A methionine on one helix of the target, a putative kinase from Paracoccaceae, lay in the middle of the binding site, with a valine and a phenylalanine beside it and a glutamate about a turn away in either direction. The design set against this surface was a helical minibinder of 86 residues.

Target sequence: MIDWTQVDEMKLEMGTGFNEVVSMFLDEVGEVIARLESGADPETLGADLHFLKGATLNLGFSDFADMCESGERLVQQDRGDAVDIDALLVCYRASREVFCARLALNAA

Starting binder sequence: SMRLLVLEAVRQAMKEAGLPDHLMGSLIAAAKEINKIQEATGSEDDLTAEQIEAVFDRVEEHFAEYKDNPNFQRALKKYKNKVLAQ

Computed backbone of the complex, before any changes:
């Protein structure tokens, strides 16, 4: 679900800035997720999936990023209506919950 | 804190430049440079004007592909100057 080796490396490299950057990542990702929750727009879906893939891969959300890549490929094939938005949202919420729980333990 | 202001400025610069796919990489590059400065000085104090310049230079160098992009250059300089005016 999450590449914790990558997360730990980022935390080491960023030092005290890690929490600030993670918060900004989660804000930017959250805005796109909110758009998907209110109804996927076929004209922006491909760009949104591409952004989510790159952004969440940086957070180590490896399973969710793979789902975004698969969805992006469907959009590129003119099959954007086949993208399972509900499955994407479920995976994102699970990944975020695990990520934020571990981060709080590490912040103590 | 000056670290948060610098990171927010980088965030806004990338959004204004129309480079959302590079926003995360720019924030990572900026945060790494800030950490390097703090390790070198042994200080958690706020960044000086010179150190702020170095962070923005590092972000620009990280995206050498966009070095000649006028939107990238203008946005980066605009938000750097906003931080320096604080």
């Amino acid at each position: 679900m999450i590449d914790w080796t990558q997360v730990d490396e980022m935390k080491l490299e960023m030092g005290t800035g890690f929490n600030e950057v993670v918060s900004m990542f989660l804000d930017e990702v959250g805005e796109v997720i909110a758009r998907l929750e209110s109804g996927a727009d076929p004209e922006t879906l491909g760009a949104d999936l591409h952004f989510l893939k790159g952004a969440t891969l940086n957070l180590g959300f490896s399973d969710f990023a793979d789902m975004c890549e698969s969805g992006e490929r469907l959009v590129q094939q003119d099959r954007g209506d086949a993208v399972d938005i509900d499955a994407l949202l479920v995976c994102y919420r699970a990944s975020r919950e695990v990520f934020c729980a571990r981060l709080a333990l590490n912040a103590a | 804190s000056m670290r948060l202001l610098v990171l927010e400025a980088v965030r806004q610069a990338m959004k204004e430049a129309g480079l959302p796919d590079h926003l995360m990489g720019s924030l990572i590059a900026a945060a790494k440079e800030i950490n390097k400065i703090q390790e070198a000085t042994g200080s958690e104090d706020d960044l000086t004007a010179e150190q702020i310049e170095a962070v923005f230079d590092r972000v620009e160098e990280h995206f050498a592909e966009y070095k000649d992009n006028p939107n990238f250059q203008r946005a980066l300089k605009k938000y750097k100057n906003k931080v320096l005016a604080q």

All structures and outcomes here were predicted computationally and have not been verified by experiment.

At the start, binder helix 1 ran along target E20, V21, M24 and E28, while helix 2 reached from target F51 and F25 across to E13, M14 and T16. Each variant was made from the working design, meaning the best one up to that point, and was compared with it.

The first variant carried L7→R in binder helix 1, where the leucine had rested against target E20, V21 and M24. Put simply, the substitution was predicted to make the binder hold the target less tightly. The arginine formed a salt bridge with target E20 and still touched M24, but both it and binder L27 lost contact with target V21. The ion pair probably did not repay the cost of placing a charge beside a hydrophobic patch. L7 was retained.

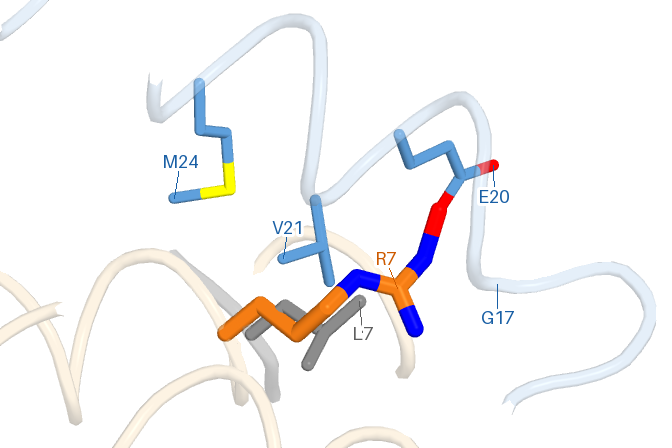
Binder L7→R, with the old side chain in gray, the new one in orange, and target G17, E20, V21 and M24 in blue. The close-ups each come from a single predicted structure, whose polar contacts are dashed; the discussion ignores those that don't recur across predictions.

K32→E and N35→Q were made together in helix 2. Binder K32 had formed a salt bridge with target E13, while N35 had hydrogen-bonded to that residue's backbone and touched target M14. With this pair in place, the binder was expected to bind far worse. E32 put a negative charge next to target E13, and Q35 shifted to target G15 and the backbone of T16. Charge repulsion was a likely cause, although the two substitutions were not tested apart. Both were dropped.

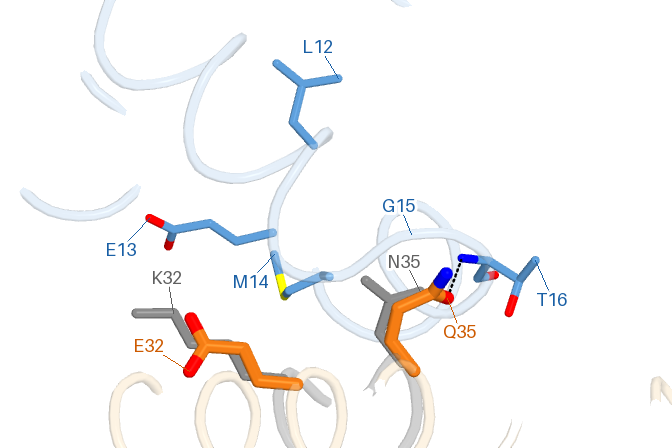
Binder K32→E and N35→Q beside target L12, E13, M14, G15 and T16.

M24→I replaced the binder's own helix 2 methionine, which had lain against target F25, F51 and A55. Predicted binding strength for this variant was higher than for the working design. The isoleucine kept target F25 and A55 and exchanged F51 for N58, while binder L7 lost target V21, and binder L27 and I28 lost target F25. These contacts did not readily explain the gain, though a stiffer, branched side chain may have given up less freedom on binding. M24→I was carried forward.

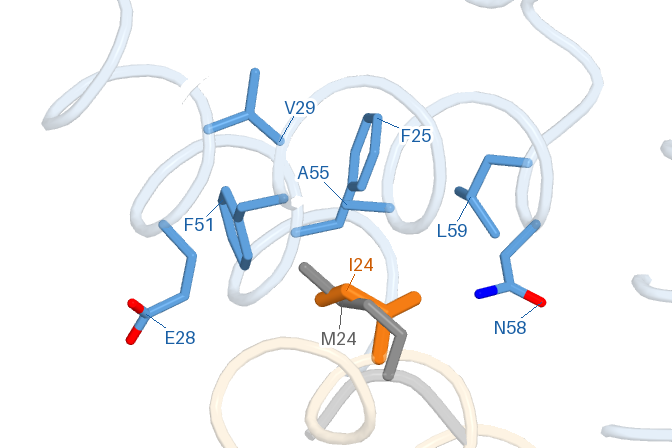
Binder M24→I among target F25, F51, A55, N58 and their neighbors.

L23→H changed the adjacent binder residue, a leucine that had leaned on target E28. When it was modeled, the complex was strongly destabilized. The histidine stayed against target E28, hydrogen-bonded to it and also reached F51, so the contacts alone gave no sign of trouble. Partly burying a polar ring may have cost more than the hydrogen bond returned. The variant was set aside.

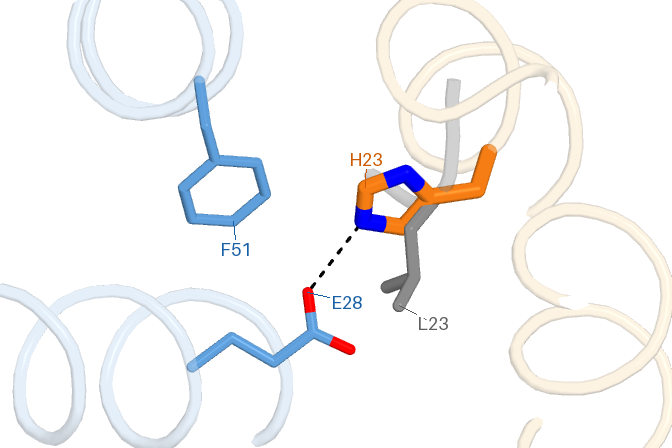
Binder L23→H next to target E28 and F51.

Near the start of helix 1, L4→H replaced a leucine that had touched target E20. In short, the binder was predicted to stick about as well as before. The histidine made a hydrogen bond to the same glutamate, apparently an even trade for the leucine's packing. The working design kept L4.

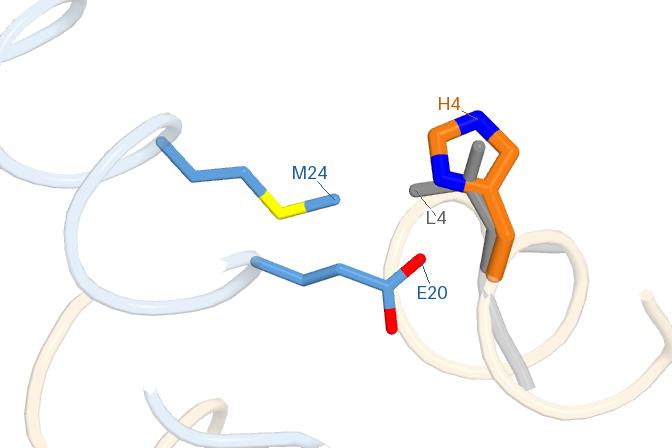
Binder L4→H with target E20 and M24.

L7→V shortened a binder side chain that by now contacted target E20 and M24. With valine in place, the modeled binder plausibly bound worse. V7 reached only target M24, and binder R3 no longer rested on target T16 and E20. Valine was probably too short to fill the space between the helices, and it was not adopted.

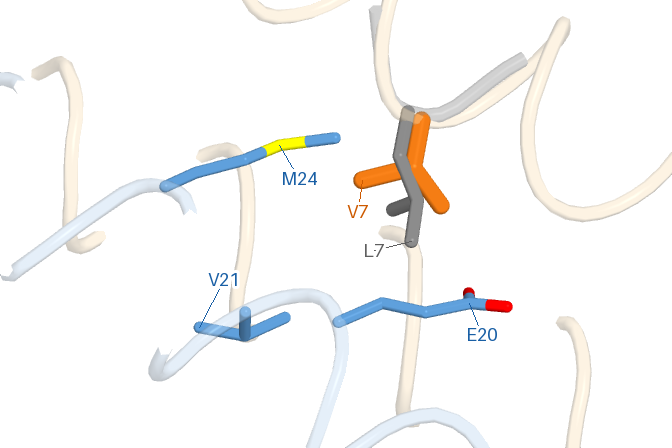
Binder L7→V facing target E20, V21 and M24.

L27→D put an aspartate in the middle of helix 2, where leucine had sat against target V21 and M24. Computed binding strength fell far below that of the working design. The binder could not be placed reliably on the target, so no new contacts could be assigned. A charged group here would presumably have had to shed its water against nonpolar side chains that offered nothing in return. L27 stayed.

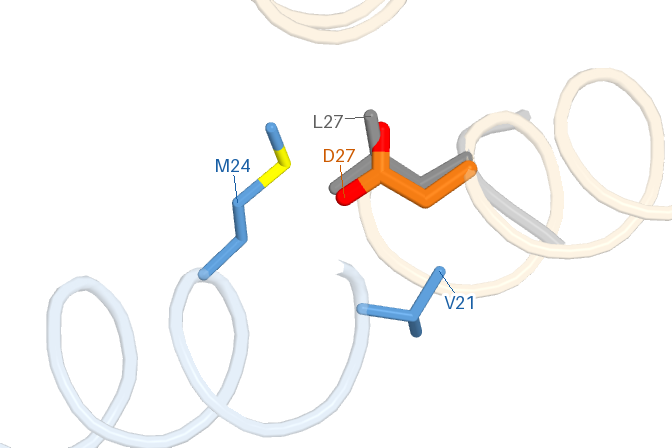
Binder L27→D with target V21 and M24.

P20→R altered the beginning of helix 2, where the proline had only grazed target F51. In the model, this substitution stabilized the complex. The arginine lay against target F51, formed a salt bridge with D48 and hydrogen-bonded to the backbone of A47. Its long stem and charged tip seemed to extend the interface enough to outweigh the nearby positive charge of target R35. P20→R joined the working design.

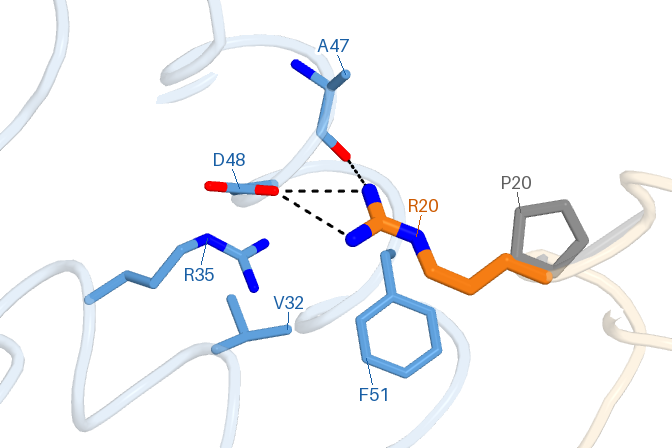
Binder P20→R among target V32, R35, A47, D48 and F51.

V83→A trimmed a residue in binder helix 4 that had no lasting contact with the target. Put simply, predicted binding was about as tight as before. The alanine also stayed clear of the target, which probably explained the result, although binder L7 lost its contact with target E20. The substitution was not kept.

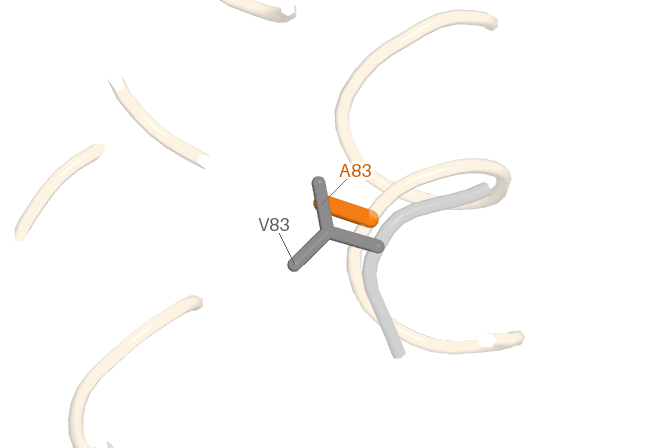
Binder V83→A, with no target residue near enough to be shown.

E8→Y and N35→Y introduced two tyrosines at once. Binder E8 had just brushed target M24, whereas N35 had touched target E13 and M14 and hydrogen-bonded to the E13 backbone. With both in place, the binder was expected to bind much the same. Y8 remained at the fringe, and Y35 lay across target E13, M14 and G15 without the hydrogen bond. Broader packing may have made up for the lost bond, but the separate effects were unknown. Neither tyrosine was carried forward.

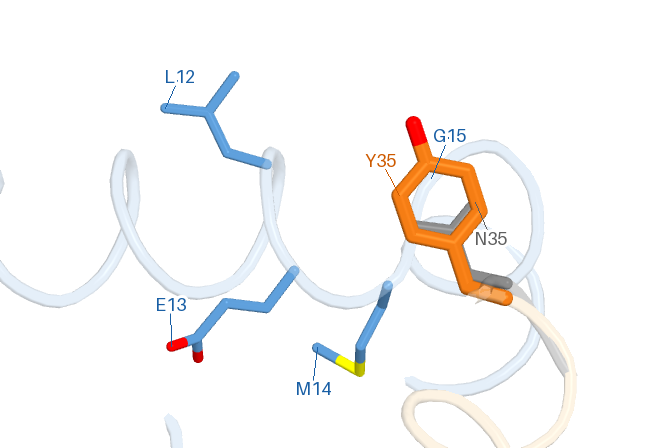
Binder N35→Y alongside target L12, E13, M14 and G15.

E44→D shortened an acidic residue in a binder loop that had made only glancing contact with target T16. Predicted binding strength seemed level with that of the working design. The aspartate had no persistent target contact, suggesting that the original touch had contributed little. E44 remained.

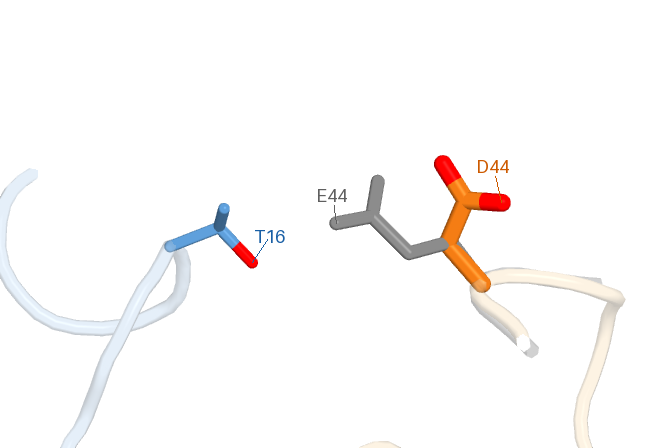
Binder E44→D near target T16.

H22→E changed a helix 2 residue that had not engaged the target in any consistent way. When it was modeled, the complex was essentially unaffected. The glutamate found no partner either, and its charge was presumably too far from the target's acidic residues to matter. The working design kept H22.

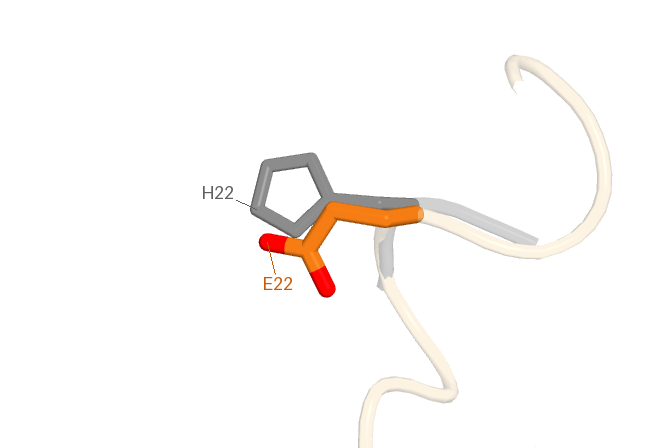
Binder H22→E, with no target residue within drawing range.

L7→Y placed an aromatic ring where the binder's leucine had met target E20 and M24. In brief, the binder was predicted to hold on about as tightly as before. The tyrosine kept those contacts and added target G17. Binder A31 also gained target G17, N35 gained target G15 and Q38 hydrogen-bonded to target T16, while binder R3 lost its hold on target T16 and its packing against E20. Taken with arginine and valine, this suggested that position 7 needed an uncharged side chain at least as large as leucine. L7 was left as it was.

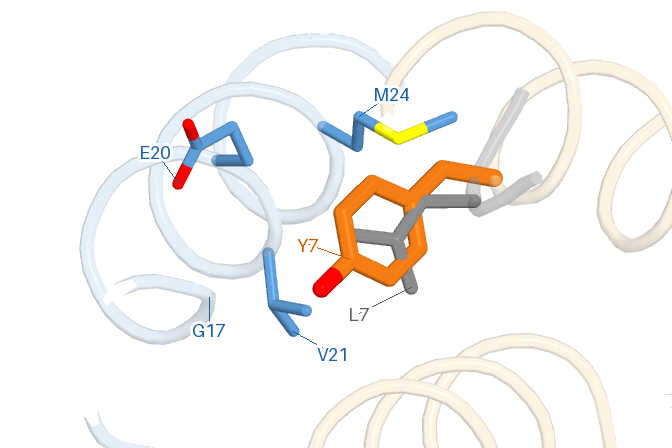
Binder L7→Y opposite target G17, E20, V21 and M24.

R3→E and L23→I came as a pair. Binder R3 had lain against target T16 and E20, with a hydrogen bond to the former and a salt bridge to the latter, and L23 had rested on target E28. With these substitutions, the modeled binder plausibly bound better. E3 hydrogen-bonded to target T16 and the backbone of G17, and I23 kept the contact with target E28. Binder A31, N35 and Q38 gained the same contacts as with L7→Y, where they had brought no net benefit. A better fit to the target loop or a stiffer side chain at position 23 could have been responsible, so neither substitution earned the credit alone. Both entered the working design.

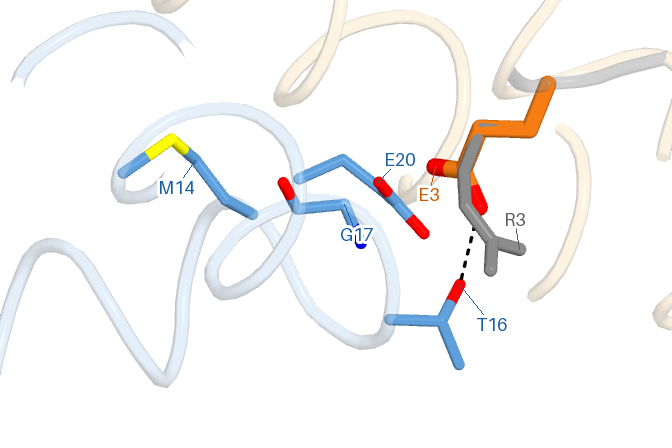
Binder R3→E beside target M14, T16, G17 and E20.

L27→K brought a lysine to the binder position where leucine had covered target V21 and M24. Predicted binding strength was far lower than for the working design. As with aspartate, no dependable bound arrangement emerged. Since charges of both signs fared so poorly, the likely problem was burying any charge in this hydrophobic spot. The leucine was retained.

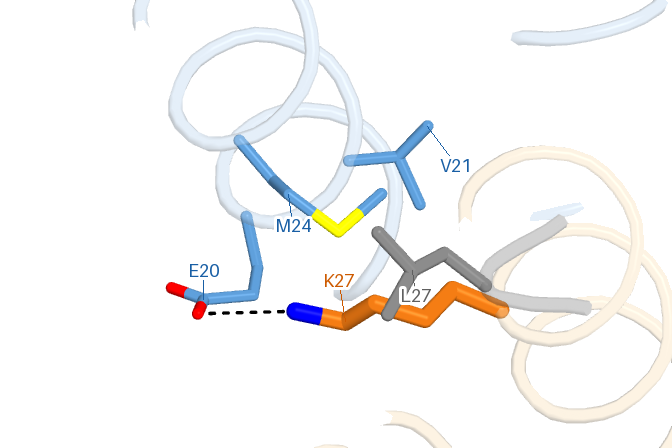
Binder L27→K with target E20, V21 and M24.

E3→M replaced the binder glutamate that had hydrogen-bonded to target T16 and the backbone of G17. Once modeled, the complex was about as stable as before. The methionine lay against the same residues without hydrogen bonds, and binder I24 picked up target E28. Packing apparently could stand in for polar contacts here, so a negative charge did not seem essential. The working design stayed with E3.

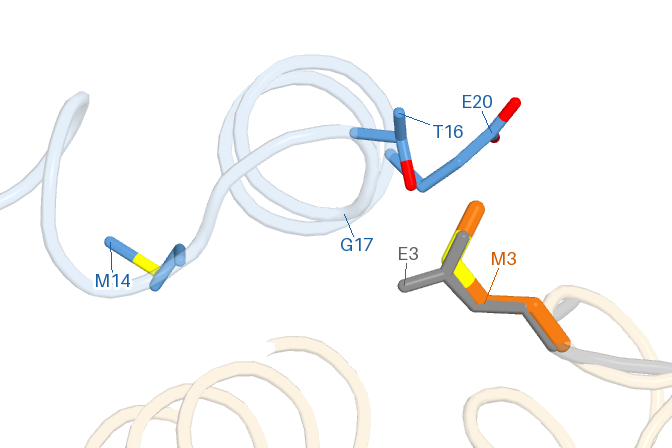
Binder E3→M next to target M14, T16, G17 and E20.

I28→F enlarged a helix 2 residue that had nestled among target M10, M14 and N58. Put simply, the substitution was predicted to loosen binding. The phenylalanine kept the methionines but lost target N58. Elsewhere, binder A31 lost target G17 and binder L7 regained target V21. The rigid ring may have been too bulky for the space and nudged helix 2 out of position. I28 was kept.

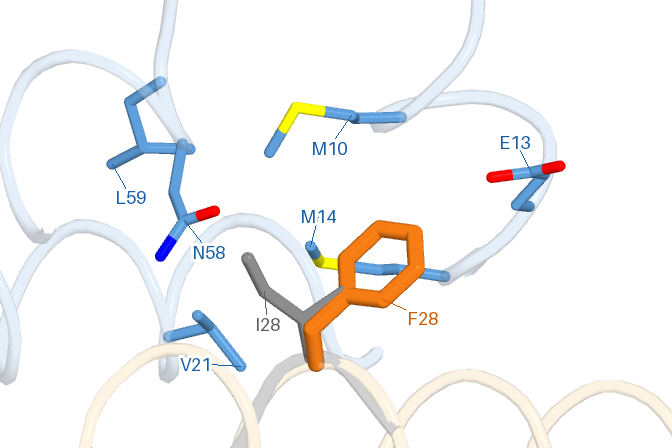
Binder I28→F among target M10, M14, V21, N58 and their neighbors.

E8→Q removed the charge from a helix 1 residue that had scarcely reached target M24. With glutamine there, the binder was expected to bind about equally well. Q8 was just as peripheral, while binder I24 gained target E28 and binder R11 lost a salt bridge to target D27. In keeping with the earlier tyrosine, position 8 seemed too marginal to matter much, and it was left unchanged.

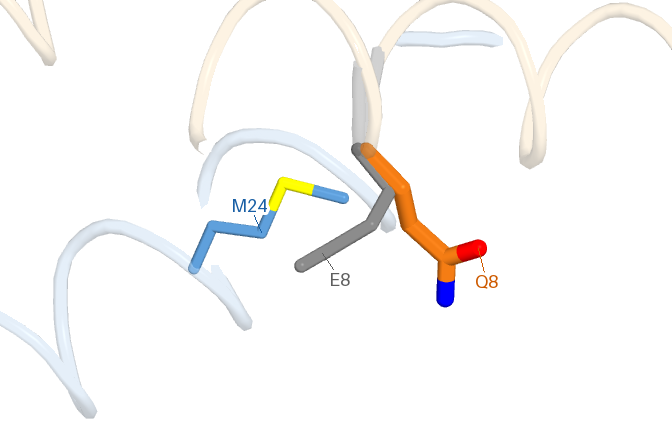
Binder E8→Q near target M24.

R11→L and K32→L exchanged two basic residues for leucines. Binder R11 had lain over target M24 and E28 and formed salt bridges with D27 and E28, and K32 had paired with target E13. Computed binding strength for this variant was lower than for the working design. L11 still touched target M24 and E28, and L32 touched target E13 and M14, but their salt bridges were gone. Binder I23 also lost target E28, A31 lost target G17, and N35 lost a hydrogen bond to the backbone of target L12. Nonpolar contact probably could not replace charge pairing on this acidic rim, though the share of each substitution was unresolved. Neither was adopted.

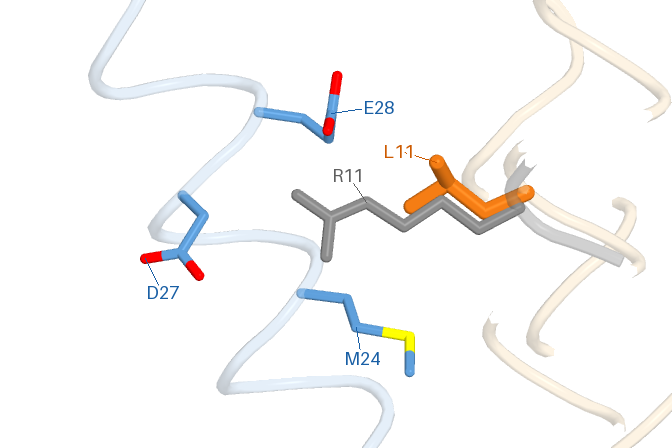
Binder R11→L facing target M24, D27 and E28.

The best design overall combined R3→E, P20→R, L23→I and M24→I. It was predicted to bind far better than the starting design, and its interface was modeled with confidence.

Final binder sequence: SMELLVLEAVRQAMKEAGLRDHIIGSLIAAAKEINKIQEATGSEDDLTAEQIEAVFDRVEEHFAEYKDNPNFQRALKKYKNKVLAQ

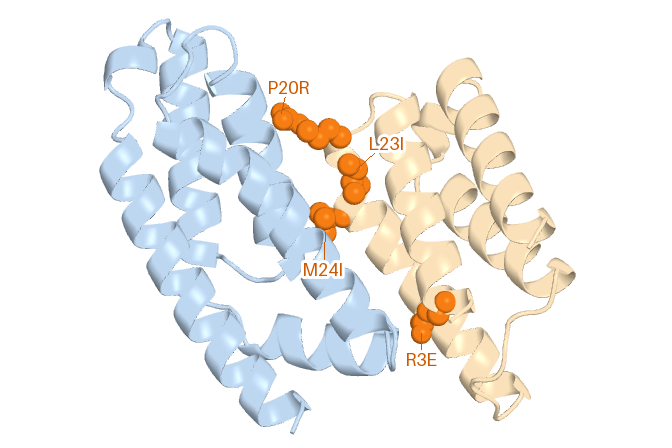
The whole final complex, with the target in pale blue, the binder in pale orange and the side chains that differ from the start as orange spheres.

For this target, the predictions favored a nonpolar center of well-fitted side chains. Binder L27 covered target V21 and M24, with leucine or tyrosine at position 7 alongside. Isoleucine suited binder position 24, against target F25, A55 and N58, and position 28, against target M10, M14 and N58. An aliphatic residue suited position 23.

Around that center, they favored basic side chains facing the target's acids: binder R11 and K15 at target E28, K32 at target E13, and R20 at target D48, where it also lay on F51. Binder E3, N35 and Q38 hydrogen-bonded to the target stretch from L12 to G17, although packing seemed an acceptable alternative at positions 3 and 35. The substitutions tried at binder positions 4, 8, 22, 44 and 83 made little difference. The predictions argued most strongly against a charge at binder position 27, histidine at 23, and glutamate at 32 combined with glutamine at 35. They also disfavored arginine or valine at 7, phenylalanine at 28, and removing the positive charges at 11 and 32 together.